# Reading the interface between a minibinder and UreE

The target was urease accessory protein UreE from Proteus mirabilis: MKKFTQIIDQQKALELTSTEKPKLTLCLTMDERTKSRLKVALSDGQEAGLFLPRGTVLKEGDILLSEEGDVVTIEAAKEQVSTVYSDDPLLLARVCYHLGNRHVPLQIEAGWCRYFHDHVLDDMARGLGATVVVGLEKYQPEPGAYGGSSGGHHHHHDHHH

The starting design was a 63-residue minibinder: MKLTEEQIDAIAEILRKQEHPDGEIMREGMRALGVTDEEEQQAENAKIARAVERLRREARAAQ

Structure prediction before any mutation:
Amino acid sequence: MKKFTQIIDQQKALELTSTEKPKLTLCLTMDERTKSRLKVALSDGQEAGLFLPRGTVLKEGDILLSEEGDVVTIEAAKEQVSTVYSDDPLLLARVCYHLGNRHVPLQIEAGWCRYFHDHVLDDMARGLGATVVVGLEKYQPEPGAYGGSSGGHHHHHDHHH
Amino acid sequence: MKLTEEQIDAIAEILRKQEHPDGEIMREGMRALGVTDEEEQQAENAKIARAVERLRREARAAQ
């Protein structure tokens, strides 16, 4: 089983794959792209393992190198999302504010934002006057939105001095 | 490949009358018109959605 251990840049990947080797891809959901260790299936059906540094979050187009010298390109799997479009920056900012106030992970771009589909959130955005389109799309929320609050958990026991 | 302004407006006029535009129908329509690249489809979706907003505003102003 191949082990993919490092992310490489596009120029290095081109040097390694300038021959007629087949291009391999790895299609992962957003949740899967947050894992540092994961058993996966490549585009050709081969099983492989991800053994990445802790805290690695994979993105569309990231390129991984295996211990054996194989190269694979990450593809974001399409997932059911809502996309909010507006050419009014104030309207889009208000939508993002209200979604953020509800702790909704967001992808934010010029002219649109995206979140996992939820009809209540869709209705809220439409109520503000925005256009919401539901469908299967690639999804990459803002950094820091993947696992909730950083810093983890409070201790359950009091500490006496 | 990009959609023409006329194609965008024609699609937006149809979608303007729908309460909830469907993104998969939009992408299927774009594939049928030859726009198959994902990044290009995303750009065309944004143009169509903006045209829907504009046409809705224009329709309300004419009432």

The structures and outcomes described here are all computed predictions, and none was measured in an experiment.

## The binder's loop and helix 3

Status of the first design, which combined Pro21→Ile, Ala49→Val and Glu53→Lys: predicted affinity improved over the start. In the binder's loop, Pro21 had only grazed the target's strand from Val132 to Val134. Ile21 lay against target Val133 and formed a backbone hydrogen bond with Val134, plausibly because isoleucine has the backbone NH that proline lacks.

On helix 3, Val49 kept the alanine's contact with target Tyr85 and also reached Thr131. Glu53 had rested on target Ser86, its negative charge close to that of Asp87, whereas Lys53 hydrogen-bonded to the backbone of Tyr85 and touched Thr131. Binder Asn45 also engaged target Tyr85. Because the mutations came together, none could be credited alone. All three were carried forward as the running best.

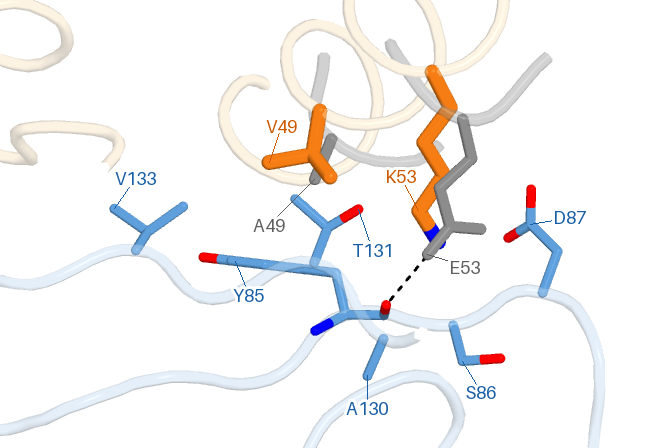
Glu53→Lys and Ala49→Val, with old side chains in gray, new ones in orange, and target residues including Tyr85, Asp87 and Thr131 in blue. These views use one predicted model apiece and draw its polar contacts as dashes; the description keeps to bonds found in a majority of the models.

The short version for Glu39→Ala: likely no change in predicted binding. This position lay on helix 3, but neither glutamate nor alanine made a lasting contact with the target, so there was presumably little to lose by trimming it. The running best kept Glu39.

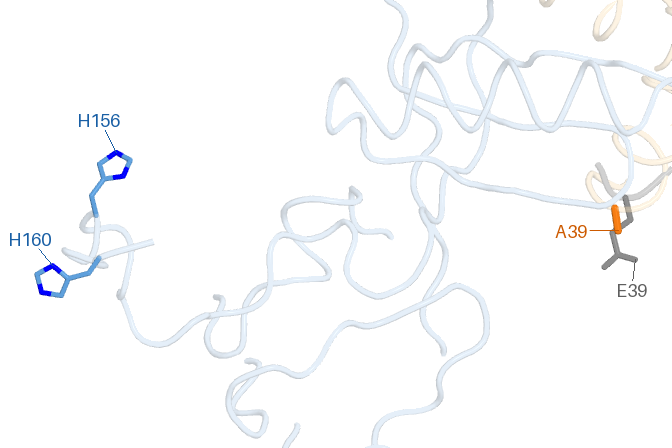
Glu39→Ala, shown with target His156 and His160.

Next came the Ile21→Trp variant, and the predicted verdict was an impaired binder. Tryptophan preserved the loop's contact with target Val133 and its backbone bond to Val134, and extended to Thr131. Farther away, binder Glu38 lost a salt bridge to target Lys138, and binder Lys53 replaced Arg50 as the salt-bridge partner of target Asp87. The large ring may have shifted how the binder sat, though the contacts gave no clear cause. Ile21 stayed.

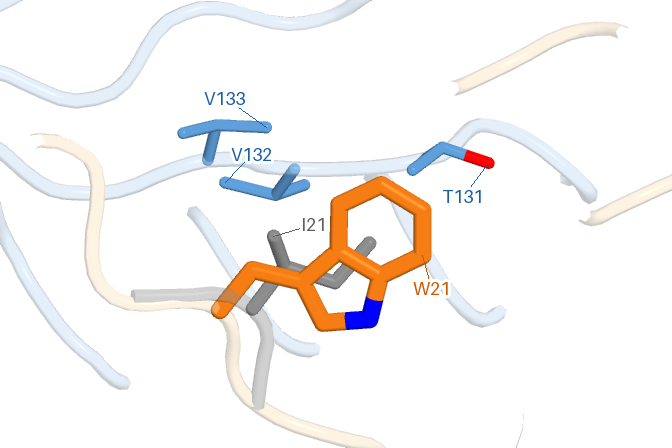
Ile21→Trp beside target Thr131, Val132 and Val133.

In the Arg50→Tyr variant, predicted recognition of the target was intact. Arg50, on helix 3, had formed a salt bridge with target Asp87. Tyrosine instead lay along target Tyr85, Ser86 and Asp87 and hydrogen-bonded to the backbone of the latter two. The new contacts may have roughly repaid the lost charge pair. With no advantage from the exchange, Arg50 remained.

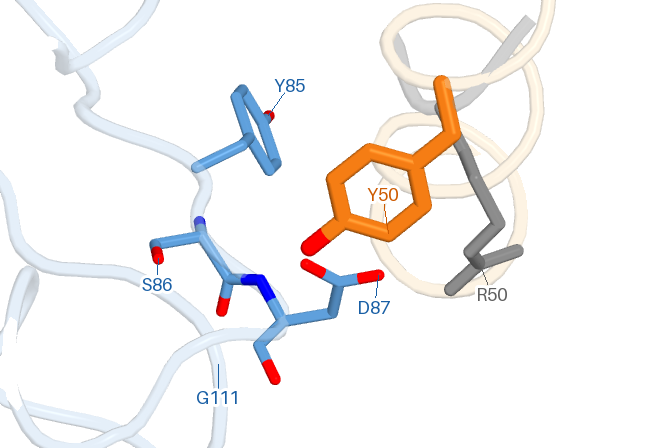
Arg50→Tyr with target Tyr85, Ser86, Asp87 and Gly111.

Status of Glu38→Val: predicted affinity fell sharply versus the running best. From helix 3, Glu38 had paired with target Lys78 and Lys138. Valine is short and uncharged, so it cannot form salt bridges, and its branching near the backbone suits a helix less well. Either could have mattered, but the variant could not be placed reliably on the target, leaving its contacts unknown. Glu38 was kept.

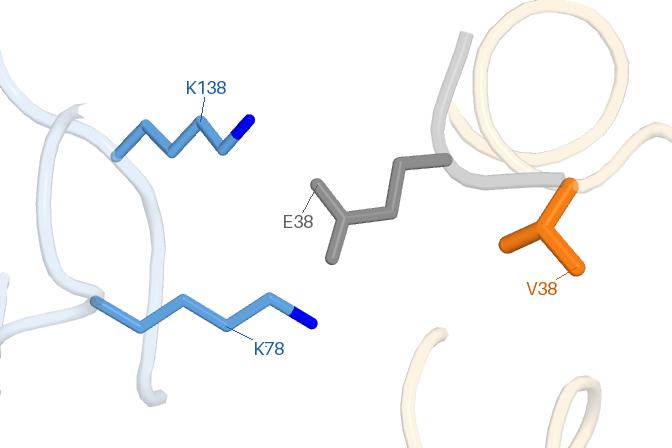
Glu38→Val, laid onto the earlier design's pose, with target Lys78 and Lys138.

The short version for Val49→Trp: much worse predicted binding. Val49 had nestled against target Tyr85 and Thr131, and with tryptophan no dependable bound arrangement emerged. Since both alanine and valine had been accommodated here, a reasonable inference was that the space admitted a small side chain but not an indole ring. Val49 stayed.

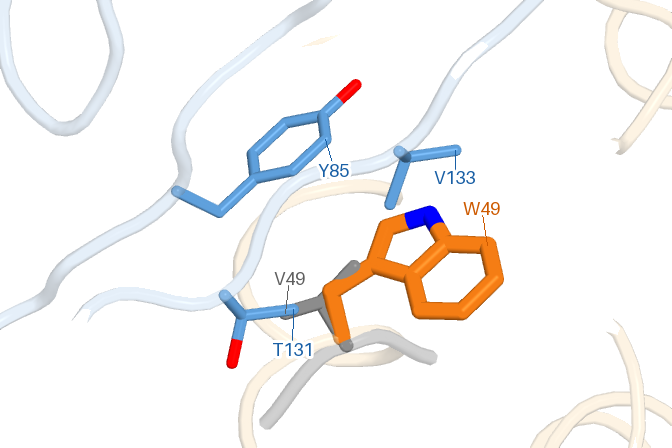
Val49→Trp with target Tyr85, Thr131 and Val133.

For the Asn45→Ala variant, the predicted verdict was an improved binder. Asn45, on helix 3, had both touched and hydrogen-bonded to target Tyr85, and alanine kept the contact without the bond. An interface hydrogen bond is not automatically a gain, because its partners must first give up their bonds to water. Avoiding that cost, along with alanine's strong preference for helices, may explain the result. Ala45 joined the running best.

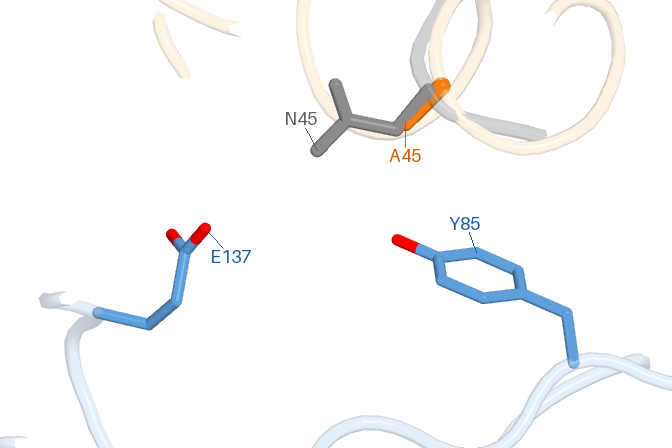
Asn45→Ala with target Tyr85 and Glu137.

## Helix 2 and the surface around target Tyr85

In the Glu24→Asp variant, predicted recognition of the target was better. On helix 2, Glu24 had leaned on target Leu136 and hydrogen-bonded to its backbone. Aspartate, one methylene shorter, kept that bond and settled against target Gly135 instead, while binder Met26 lost its contact with target Val133. A shorter side chain has less freedom to lose on binding, which may have helped so near the target's backbone. Asp24 was carried forward.

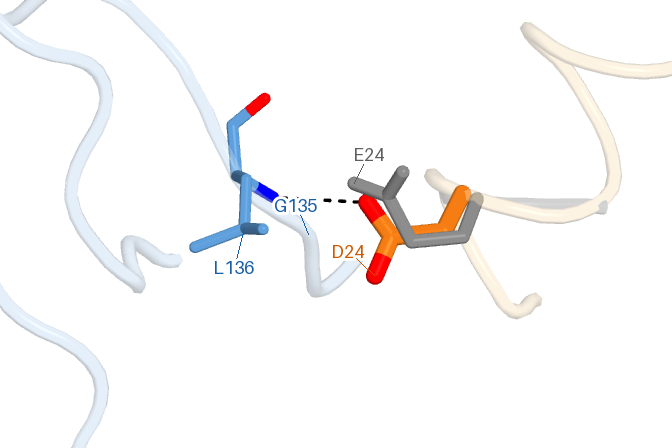
Glu24→Asp beside target Gly135 and Leu136.

Status of Ala46→Pro: predicted affinity improved over the running best. Both residues sat against target Tyr85. With proline, the neighboring binder Ala45 regained a Tyr85 contact that had lapsed, while binder Ile21 lost its backbone bond to target Val134. Proline usually disturbs a helix, so this was not a result to generalize. Its compact ring may have fitted the tyrosine well, or adjusted helix 3 against it. Pro46 entered the running best.

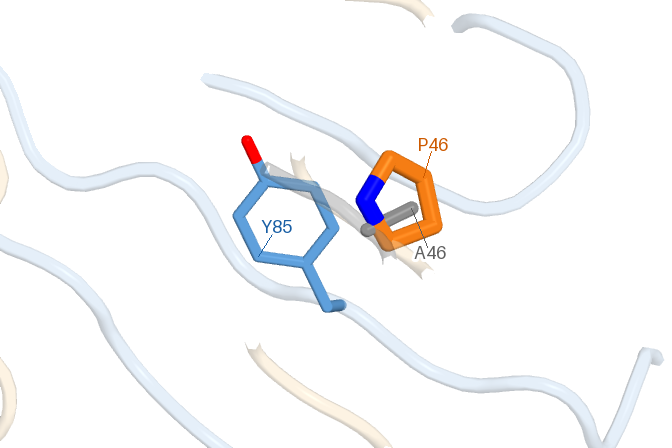
Ala46→Pro beside target Tyr85.

The short version for Arg50→Lys: binding was expected to stay about the same. Lysine preserved the salt bridge to target Asp87 without lying as closely against it as arginine had, and binder Arg27 no longer rested on target Glu137. Together with the earlier tyrosine, this suggested that position 50 could meet the target's loop in several comparable ways. Arg50 was retained.

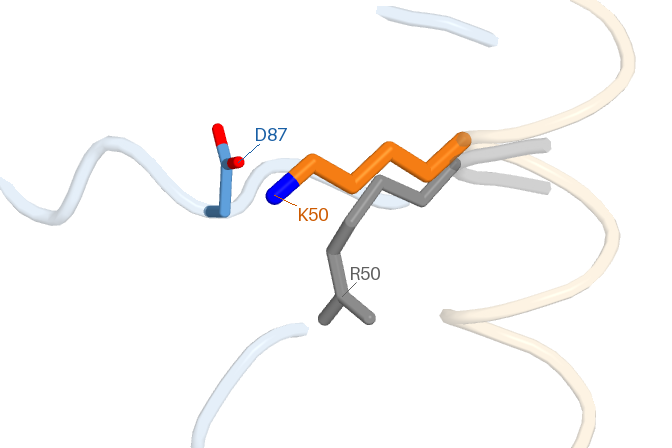
Arg50→Lys beside target Asp87.

For the Lys53→Arg variant, the computed verdict was an equivalent binder. By now Lys53, on helix 3, only brushed target Thr131. Arginine hydrogen-bonded to that threonine and to the backbone of target Gly129. Binder Ile21 recovered its backbone bond to target Val134, while binder Arg27 lost its close fit against target Glu137. The added bonds brought no net benefit, perhaps because they pinned down a long, flexible side chain. Lys53 stayed.

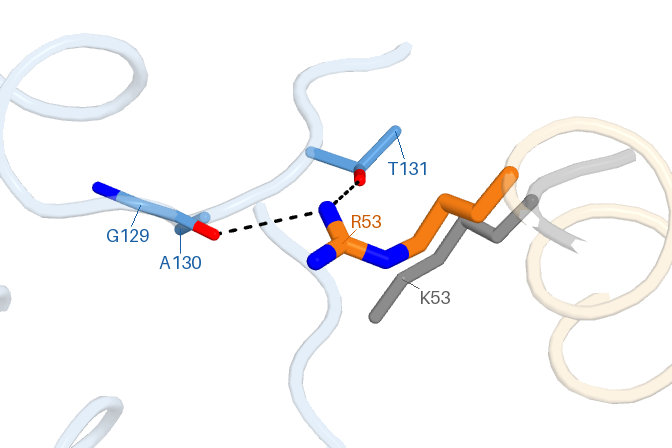
Lys53→Arg with target Gly129, Ala130 and Thr131.

In the Pro46→Trp variant, predicted recognition of the target was far poorer. Tryptophan still touched target Tyr85, and binder Ile21 regained its backbone bond to target Val134, so the contacts alone did not explain the loss. Both alanine and proline had been accommodated here, which suggested that a bulky ring kept helix 3 from seating comfortably. Pro46 was kept.

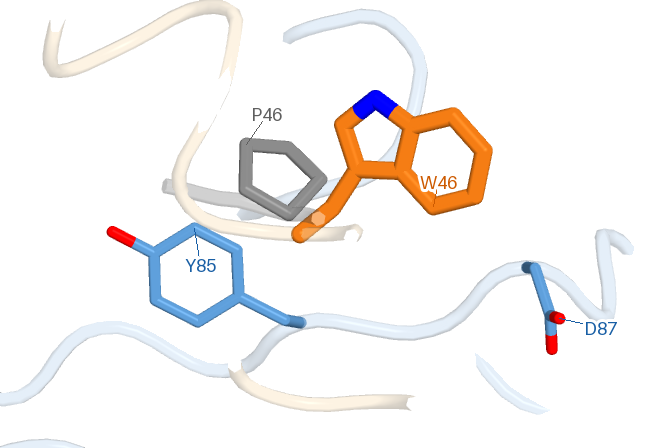
Pro46→Trp with target Tyr85 and Asp87.

## The patches at target Trp112, Leu136 and Tyr85

Status of Gln42→Ile: predicted affinity diminished versus the running best. From helix 3, Gln42 had hydrogen-bonded to target Tyr85 and Arg114 while lying against Trp112. A glutamine amide can both donate and accept hydrogen bonds; isoleucine's side chain can do neither, and it found no stable contact. Binder Glu38 also came near the like charge of target Glu137. Losing the amide's interactions was the likeliest cause, and Gln42 remained.

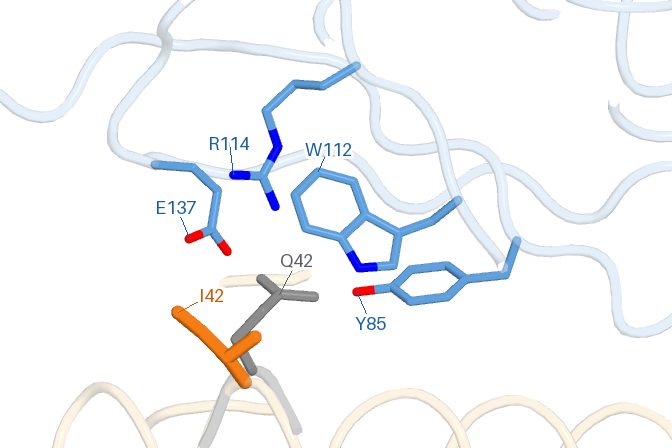
Gln42→Ile with target Tyr85, Trp112, Arg114 and Glu137.

The short version for Asp24→Ile: likely no change in modelled binding. Isoleucine gave up the aspartate's contact with target Gly135 and its bond to the Leu136 backbone, and lay against Leu136 instead. A negative charge therefore seemed unnecessary at this helix 2 position, where nonpolar contact could apparently substitute. Both residues are shorter than the original glutamate, so reach may have mattered more than polarity. The running best kept Asp24.

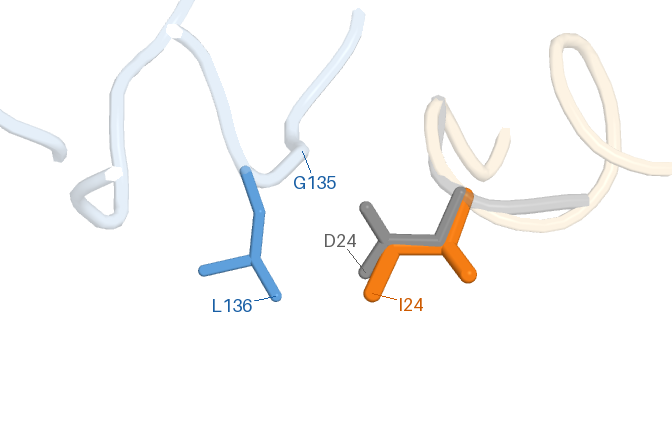
Asp24→Ile beside target Gly135 and Leu136.

For the Pro46→Arg variant, the predicted verdict was an impaired binder. Arginine kept the contact with target Tyr85, reached Gly111 and formed a salt bridge with Asp87. On helix 2, binder Met26 returned to target Val133, while binder Arg27 stopped resting on target Glu137 and traded one positively charged target neighbor, Arg114, for another, Lys78. As with tryptophan, a large residue at position 46 appeared to cost more than its contacts returned. Pro46 stayed.

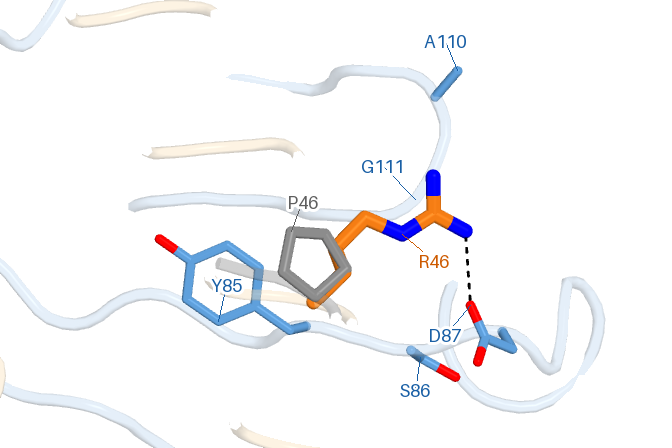
Pro46→Arg with target residues including Tyr85, Asp87 and Gly111.

In the Gln42→Tyr variant, computed recognition of the target was much poorer. Tyrosine touched and hydrogen-bonded to target Trp112, but the glutamine's bonds to Tyr85 and Arg114 were gone. Binder Ala45 also lost its contact with target Tyr85, and binder His20 no longer lay against target Arg126. Both replacements for Gln42 had thus removed the same bonds, and the larger ring may additionally have unsettled the interface. Gln42 was retained.

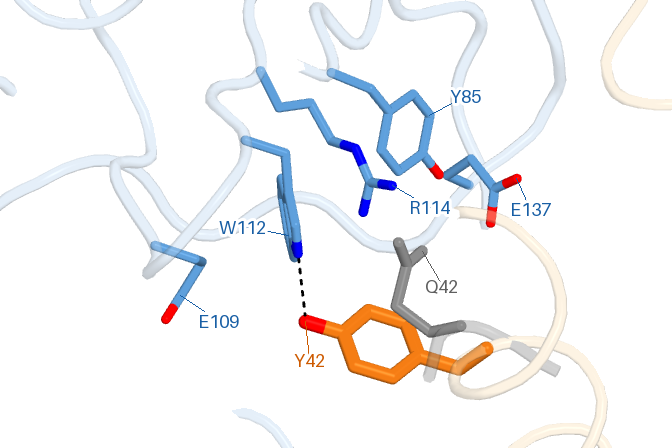
Gln42→Tyr with target residues including Tyr85, Trp112 and Arg114.

Status of Asp24→Thr, Pro46→Trp and Arg50→Asn together: predicted affinity dropped far below the running best. Thr24 lost the aspartate's hold on target Gly135 and Leu136 and only skimmed Val134. Trp46 remained against target Tyr85, while Asn50, lacking the salt bridge, scarcely reached target Asp87. Trp46 had caused a large loss alone and could have been enough here, so the effects of the other two mutations remained unknown. None was carried forward.

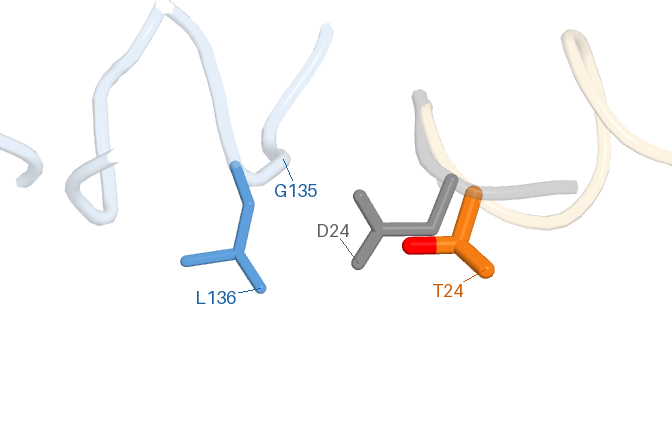
Asp24→Thr beside target Gly135 and Leu136.

## The interface as a whole

The best design overall carried Pro21→Ile, Glu24→Asp, Asn45→Ala, Ala46→Pro, Ala49→Val and Glu53→Lys. It was predicted to bind far better than the start, and its interface was modelled with confidence.

Its sequence was: MKLTEEQIDAIAEILRKQEHIDGDIMREGMRALGVTDEEEQQAEAPKIVRAVKRLRREARAAQ

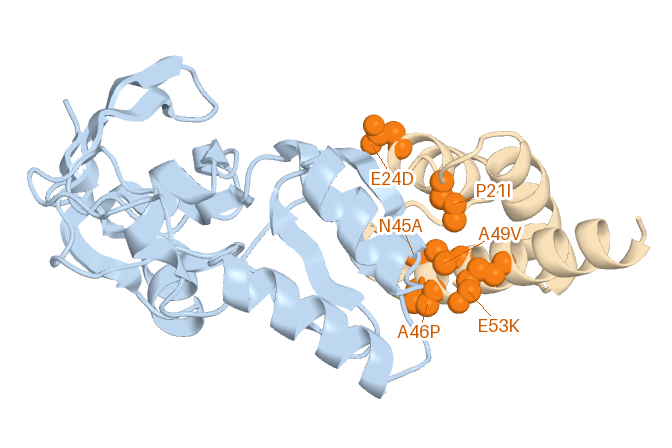
The whole final complex, with the target in pale blue, the binder in pale orange, and side chains that differ from the start as orange spheres.

The predictions favored compact binder side chains around target Tyr85: alanine at 45, proline at 46 and valine at 49, although valine's benefit was never isolated. They also favored specific polar groups on the same helix, with Gln42 bonding to target Tyr85 and Arg114 beside Trp112, and an acidic Glu38 facing target Lys78.

Along the target's strand from Val133 to Leu136, the preferred binder had isoleucine at 21 and aspartate or isoleucine at 24. Binder Gly23 bonded to the backbone of target Val134, binder His20 engaged target Arg126, and binder Arg27 paired with target Glu137, though none of these was mutated. Other binder positions were more permissive: 50 accepted arginine, lysine or tyrosine, 53 lysine or arginine, and 39 glutamate or alanine.

The changes to avoid were tryptophan at 21, 46 or 49, arginine at 46, valine in place of the acid at 38, and isoleucine or tyrosine in place of the amide at 42. On this surface, predicted binding was best served by a close fit of small residues, flanked by well-placed polar partners.